# Fitting a nanobody to the helices of a DUF3703 protein

The surface this nanobody covers is mostly helical, with alanines and leucines lying among histidines and charged side chains. It belongs to our target, a bacterial DUF3703 domain-containing protein.

The target sequence: MTKRPLLRAAFEHELREALEAEARAELPRAWRHLERAHVLSQAFVGPHVRVHWRMLGYGWRRRDTREVWGQVARVLGAGPASWLGRAPVGNTGGADVGIFTPLPIPDDLRALLDAEG

The starting nanobody: QVQLVESGGGVVQPGRSLRLSCAASGFTHYIYYEGWYRQAPGKQRELVASIAYGDYGKNYADSVKGRFTISRDNSKNTMYLQMNSLKPEDTAVYYCAKLAAGPYGDFKVYWGQGTQVTVSS

Predicted structure:
Amino acid sequence: MTKRPLLRAAFEHELREALEAEARAELPRAWRHLERAHVLSQAFVGPHVRVHWRMLGYGWRRRDTREVWGQVARVLGAGPASWLGRAPVGNTGGADVGIFTPLPIPDDLRALLDAEG
Amino acid sequence: QVQLVESGGGVVQPGRSLRLSCAASGFTHYIYYEGWYRQAPGKQRELVASIAYGDYGKNYADSVKGRFTISRDNSKNTMYLQMNSLKPEDTAVYYCAKLAAGPYGDFKVYWGQGTQVTVSS
């Protein structure tokens, strides 16, 4: 992501907003920000793993056993998937979505992904 | 209405300088990122220089480091790209872009119309 500063700015903003929303107990908003951060990070090894680590922590604090188990698997797999270019496009990263399931990218995030070529 | 207007492009000889300006108006939301991009014929658009607000500062493409300088004048709401030691490889349409908060919690990327820079003998 260091060669994609527009994407990095958006990604870091989404992560900050997720933490801020969770601190205010706005839980659906916090999760939506994590999902958006996941979509932005998929092509990048470090950021992709980092998002799954955040999702794991979120599930743990919410006592969501399914999310915790799903995120353990994804933390282990996200780096290889991103490095090999096989991360499913538009995947939101939650345990209720298949690891390999591509999803439609929100229009604003698609514009960001396309902006830097 | 939001507008970005580039100016300062033109035709110059190798080794000369140009300064591009990007005047912004109508922005009512926070700006997270500003940048200059260029697109040469038959090539994909590429980043040239950027300013990310917060911790990230300025960034330059390797091909322009040491020759180009991005700056901003907040009093005029205008971003600049000083392009020194221009080369034929710098020939492209130059665009400014901004990443802003959207009205519904989304992002909006705004682009200018582009200004042509041509470097030839």

Residues are numbered sequentially along each chain, without an antibody numbering scheme. Every structure and binding effect here is computed, not measured in a laboratory.

Each design makes substitutions in the parent, the best nanobody so far, and they carry forward only if that design becomes the new parent.

## Y33I + F107N

Y33 in CDR1 rests on target P5, L6 and A9. F107 in CDR3 lies against target A10, H13, E14 and L112, and its backbone hydrogen-bonds to target D108. How does Y33I + F107N affect the bound state?

It is predicted to be greatly destabilised, and no reliable pose emerges. Losing two aromatic rings probably removes important packing, though neither substitution can be blamed alone.

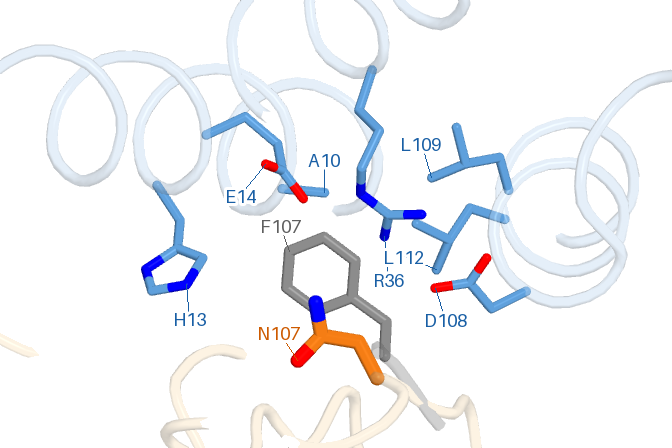
F107N laid onto the parent's pose near target A10, H13, E14 and L112, with the old side chain gray, the new one orange and target residues blue. Here and below, any dashes link polar atoms that lie close in one sampled model; the description keeps to bonds found in a majority of the models.

## A101V

A101 in CDR3 has no consistent contact with the target. Is A101V bad news for binding?

No, the prediction is very good news, and this becomes the parent. V101 reaches target H13, while binder L99 trades target L112 for L6. Valine's extra methyl groups plausibly cover a histidine surface that alanine leaves open.

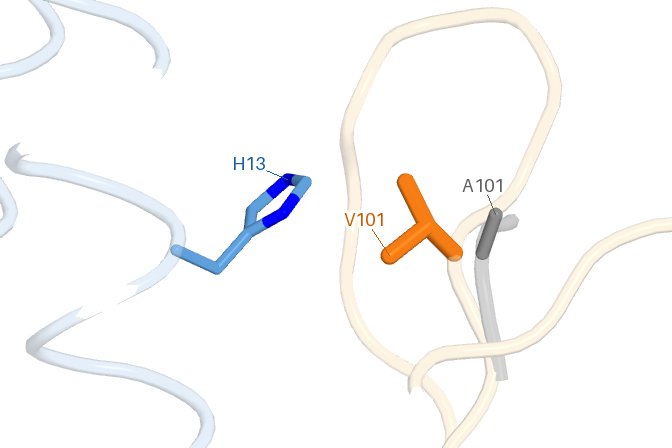
A101V beside target H13.

## L99V

L99 in CDR3 now touches target L6 and A10. Does L99V strengthen or weaken the complex?

It weakens the modelled complex sharply. V99 meets target L6 and L112 but misses A10, and binder Y33 loses target A9. The shorter, beta-branched side chain seems a poor fit here.

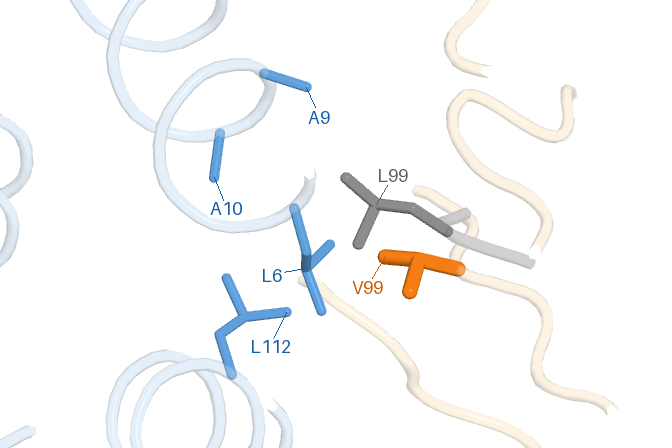
L99V among target L6, A9, A10 and L112.

## Y33N + F107Y

Binder Y33 covers target P5, L6 and A9, while binder F107's packing now extends to target D108 and L109. Would Y33N + F107Y tighten or loosen the grip?

The predicted grip is far looser, with no dependable pose. Small, polar asparagine may suit that nonpolar patch badly, but this pair cannot separate the two effects.

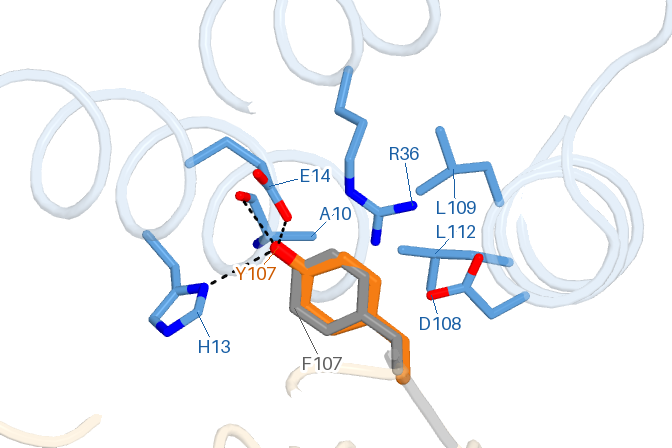
F107Y near target A10, H13, E14 and D108.

## Y32L

Y32 in CDR1 touches target H13 in the starting nanobody but has no stable contact in this parent. Is binding gained or reduced with Y32L?

Predicted binding is gained, giving a new parent. L32 settles against target H13, and binder L99 regains target L112. Leucine may fit beside the histidine more easily than the larger tyrosine.

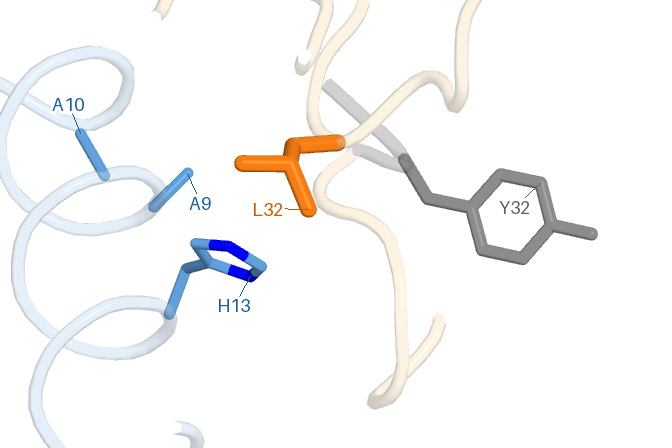
Y32L with target A9, A10 and H13.

## D106R + F107Y

D106 in CDR3 lies against the like-charged target D108, which neighbouring binder F107 also touches. Is D106R + F107Y a gain or a loss?

Seemingly a wash in the model. R106 touches target D108 without forming a salt bridge, and Y107 adds hydrogen bonds to target E14 and the A10 backbone. Binder G105's backbone bonds to target R36, but binder D62 loses a salt bridge to target K3, so gains and losses may cancel.

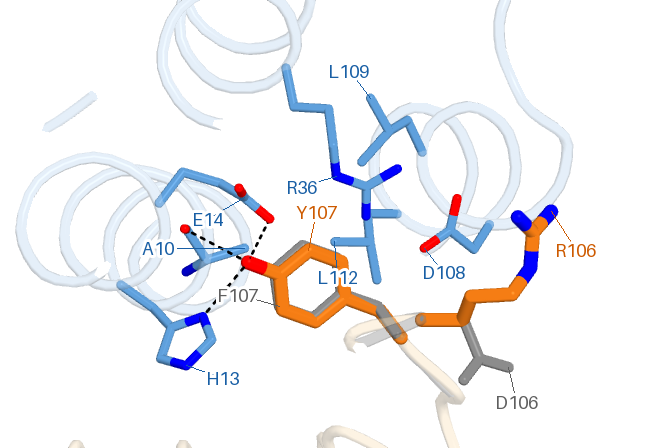
D106R + F107Y with target A10, E14, R36 and D108.

## Y33L + L99A

Binder Y33 sits on target P5, L6 and A9, and binder L99 on target L6, A10 and L112. What does Y33L + L99A do to the bound state?

It strongly destabilises the computed complex. L33 loses target A9, A99 keeps only target L6, and binder R45 loses its hydrogen bond to the target A115 backbone. Shrinking both side chains probably leaves the nonpolar patch underfilled.

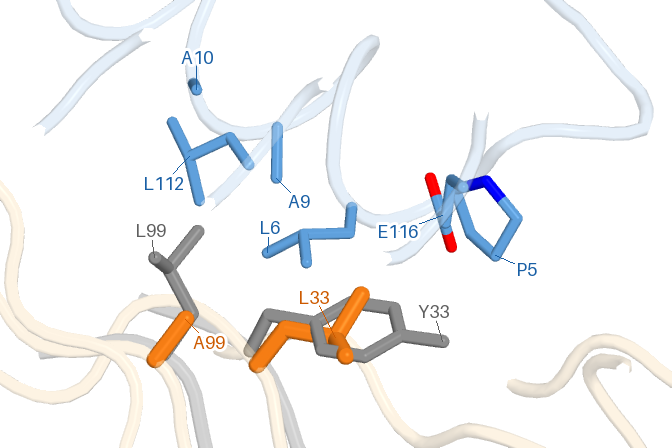
Y33L + L99A with target P5, L6, A9, A10 and L112.

## L99F

Binder L99 spans target L6, A10 and L112. Does L99F spell trouble for binding?

Yes, serious trouble is predicted. F99 touches target L6 and A115 but gives up A10 and L112, and framework Y37 loses its hydrogen bond and packing with target E116. The ring may be too bulky, which alongside the valine result suggests that shape matters as well as hydrophobicity.

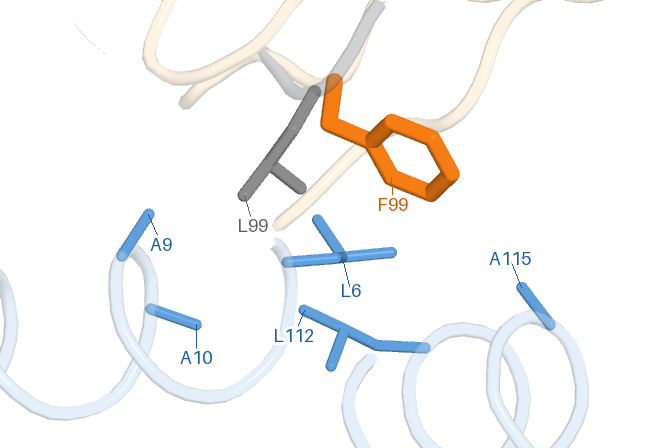
L99F among target L6, A10, L112 and A115.

## H29D + F107Y

H29 in CDR1 makes no lasting target contact, whereas binder F107 nestles among target A10, H13, E14 and their neighbours. Is the complex stronger or weaker with H29D + F107Y?

Neither, by prediction. D29 stays off the target, Y107 hydrogen-bonds to target H13, E14 and the A10 backbone, and binder L99 loses target A10. The new bonds may only replace those these groups would make with water.

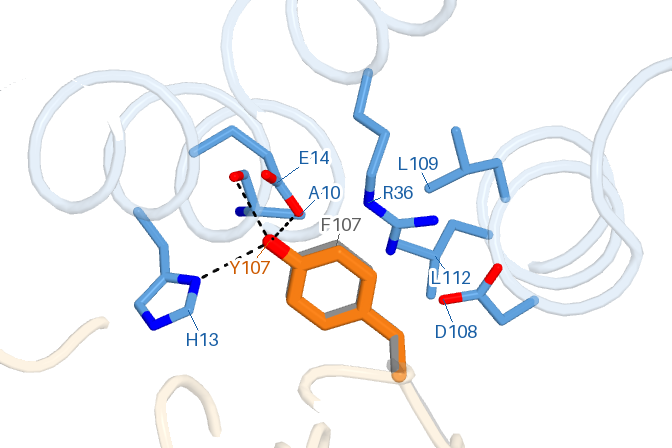
F107Y beside target A10, H13 and E14.

## F107Y

Binder F107 bridges target A10, H13 and E14 on one helix and D108, L109 and L112 on another. Would F107Y alone tighten or loosen the hold?

Likely neither, the model says. Y107 keeps that packing and bonds to target E14 and the A10 backbone. Elsewhere, hydrogen bonds appear and binder D62's salt bridge goes. The hydroxyl may just repay the cost of burying it. This tolerance points to Y33N as the likely problem in Y33N + F107Y, although that design has an earlier parent.

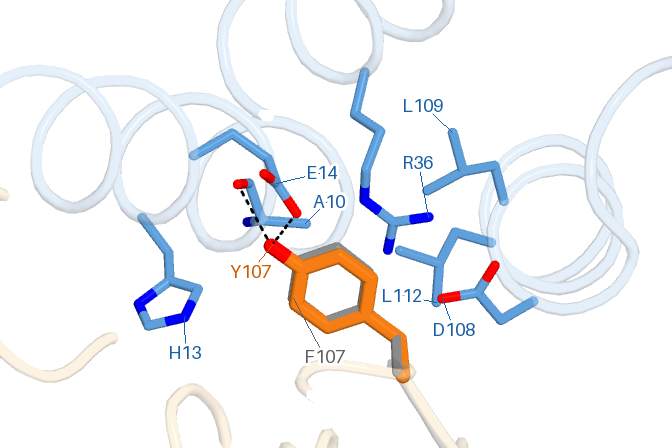
F107Y with target A10, H13, E14, D108, L109 and L112.

## F107I

Besides its ring contacts, binder F107 has a backbone hydrogen bond to target D108. Does binding rise or fall with F107I?

It is predicted to fall. I107 keeps target A10, H13 and L112 but loses E14, D108 and L109, including that hydrogen bond. Binder L99 also slips off target L6 and L112. Isoleucine apparently cannot span the site as a ring does.

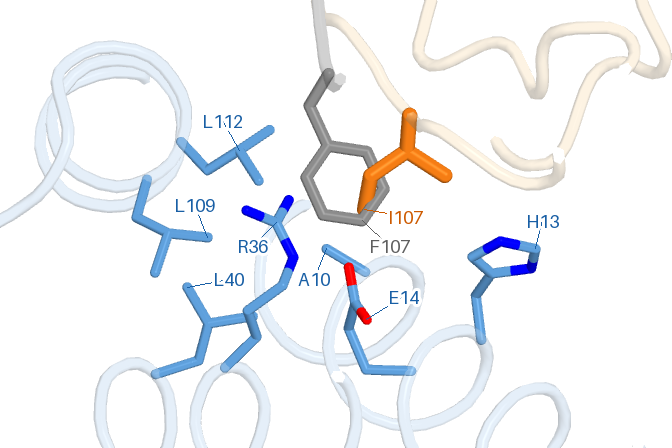
F107I near target A10, H13, E14 and L112.

## D106R

Binder D106 places its negative charge against target D108. Does D106R alone count as a gain or a loss?

Seemingly neither, as computed. R106 still touches target D108 with no salt bridge, and binder D62 loses its link to target K3. The contacts do not explain why removing the like charge brings no benefit.

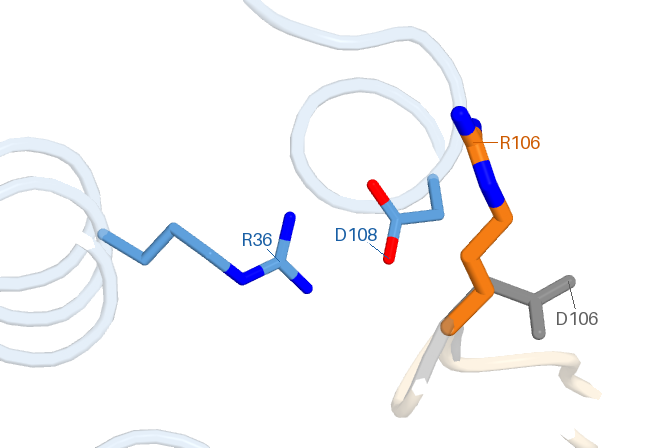
D106R with target R36 and D108.

## N59V + F107Y

N59 in CDR2 only grazes target T2 and P5, while binder F107 sits between the helices. How does the bound state respond to N59V + F107Y?

Its predicted stability is essentially unaltered. V59 rests on target P5, and Y107 again bonds to target E14 and the A10 backbone. The proline contact is perhaps too peripheral to matter.

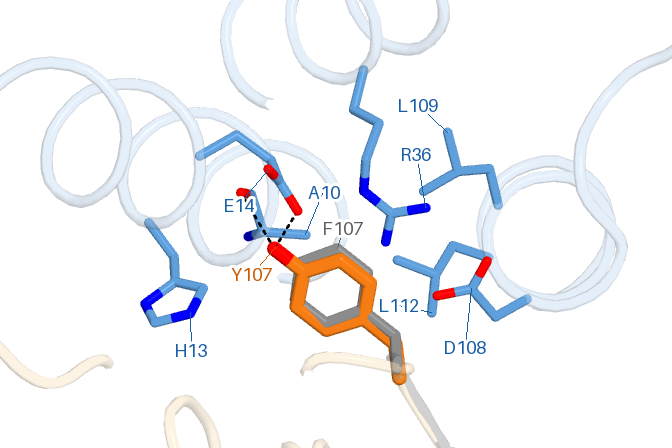
F107Y among target A10, E14, D108 and L112.

## Y33L + F107L

Binder Y33 lays its ring on target P5, L6 and A9, and binder F107 reaches from target A10 across to L112. Is Y33L + F107L bad news?

Yes, predicted binding drops, despite some new contacts elsewhere. L33 keeps the tyrosine's partners, but L107 packs only against target A10 and L112 while retaining the backbone bond. Losing the ring at 107 is a plausible cause, as with F107I, though Y33L may contribute.

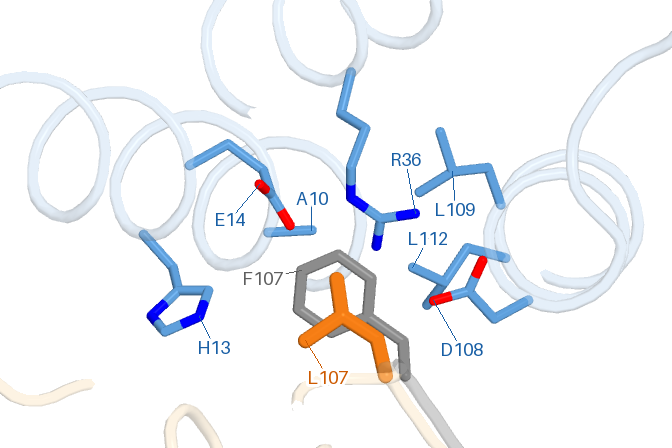
F107L with target A10, H13, D108 and L112.

## G105E + V109L

In CDR3, G105 skims target E14, R36 and D108, and V109 just brushes target L6 and L112. Does G105E + V109L strengthen or weaken the complex?

It strengthens the predicted complex and becomes the parent. E105 lies against target R29 and H33, forming a salt bridge with the first and a hydrogen bond with the second. Binder L109 packs against target L6 and L112.

These additions seem to outweigh E105's closeness to the like-charged target E17 and the loss of polar links from binder R45 and D62. Either substitution, or both, could be responsible.

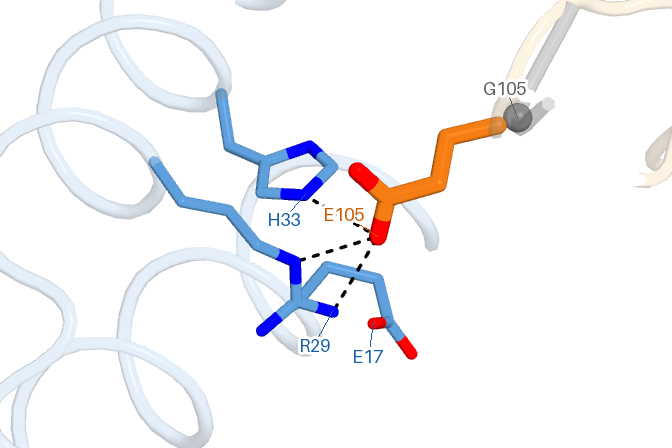
G105E with target E17, R29 and H33.

## D106R again

In this parent, binder D106 makes only glancing contact with target R36 and D108. Would D106R now tighten or loosen the grip?

Neither is expected. R106 does form a salt bridge with target D108 this time, but competition from water may leave it worth little.

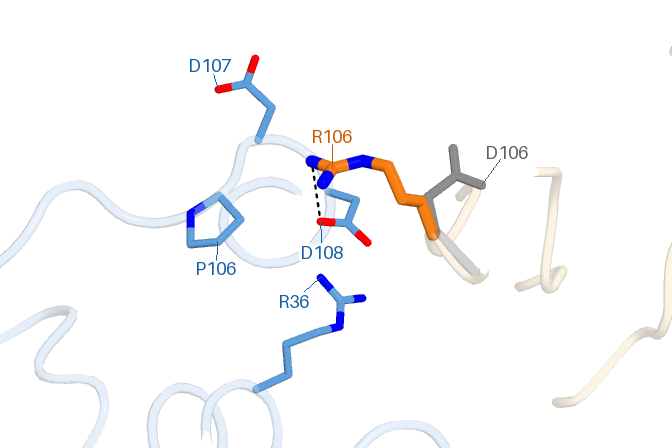
D106R near target R36, D107 and D108.

## N59G

Binder N59 now hydrogen-bonds to the target T2 backbone and leans on target P5. Is binding gained or reduced with N59G?

Predicted binding is about unchanged. G59 gives up both contacts, while binder S50 picks up target P5 and may partly compensate.

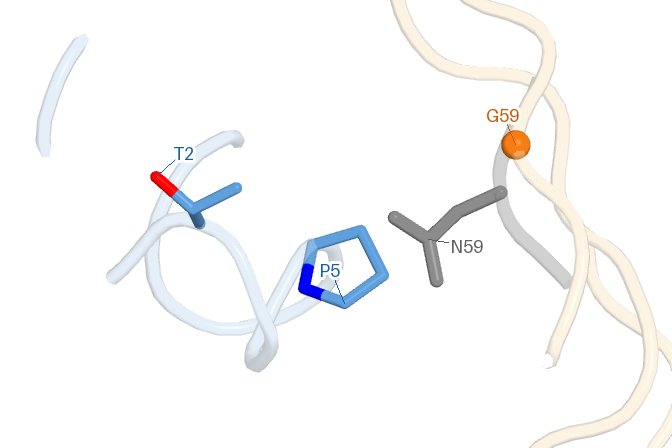
N59G beside target T2 and P5.

## What this target wants from a binder

The best design is Y32L + A101V + G105E + V109L, with a confidently modelled interface and far better predicted binding than the start.

Its sequence: QVQLVESGGGVVQPGRSLRLSCAASGFTHYILYEGWYRQAPGKQRELVASIAYGDYGKNYADSVKGRFTISRDNSKNTMYLQMNSLKPEDTAVYYCAKLAVGPYEDFKLYWGQGTQVTVSS

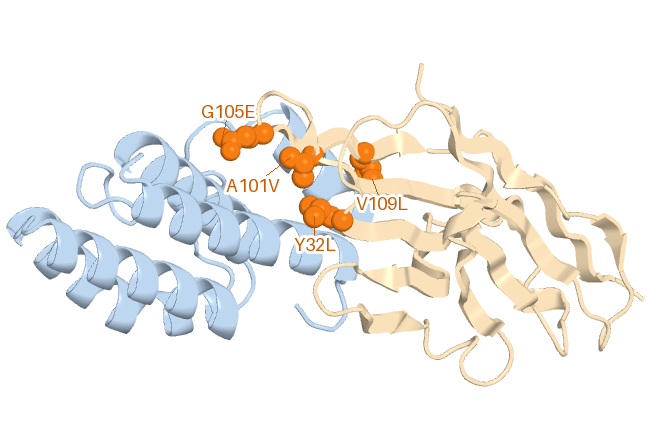
The whole final complex, with the target pale blue, the binder pale orange and side chains that differ from the start as orange spheres.

The predictions favor well-fitted nonpolar packing. Binder position 99 does best with leucine against target L6, A10 and L112. Position 107 calls for an aromatic ring, phenylalanine or tyrosine, to bridge the helices. Binder Y33 looks worth keeping over target P5, L6 and A9, though it is only ever replaced alongside another substitution.

Around that core, the predictions favor binder L32 and V101 against target H13. They also favor the pairing of binder E105, facing target R29 and H33, with binder L109, facing target L6 and L112.

They argue against shrinking or enlarging binder L99 and against aliphatic replacements for binder F107. Extra polar contacts are no guarantee of improvement: neither a hydroxyl at binder position 107 nor a salt bridge from position 106 brings a clear predicted gain.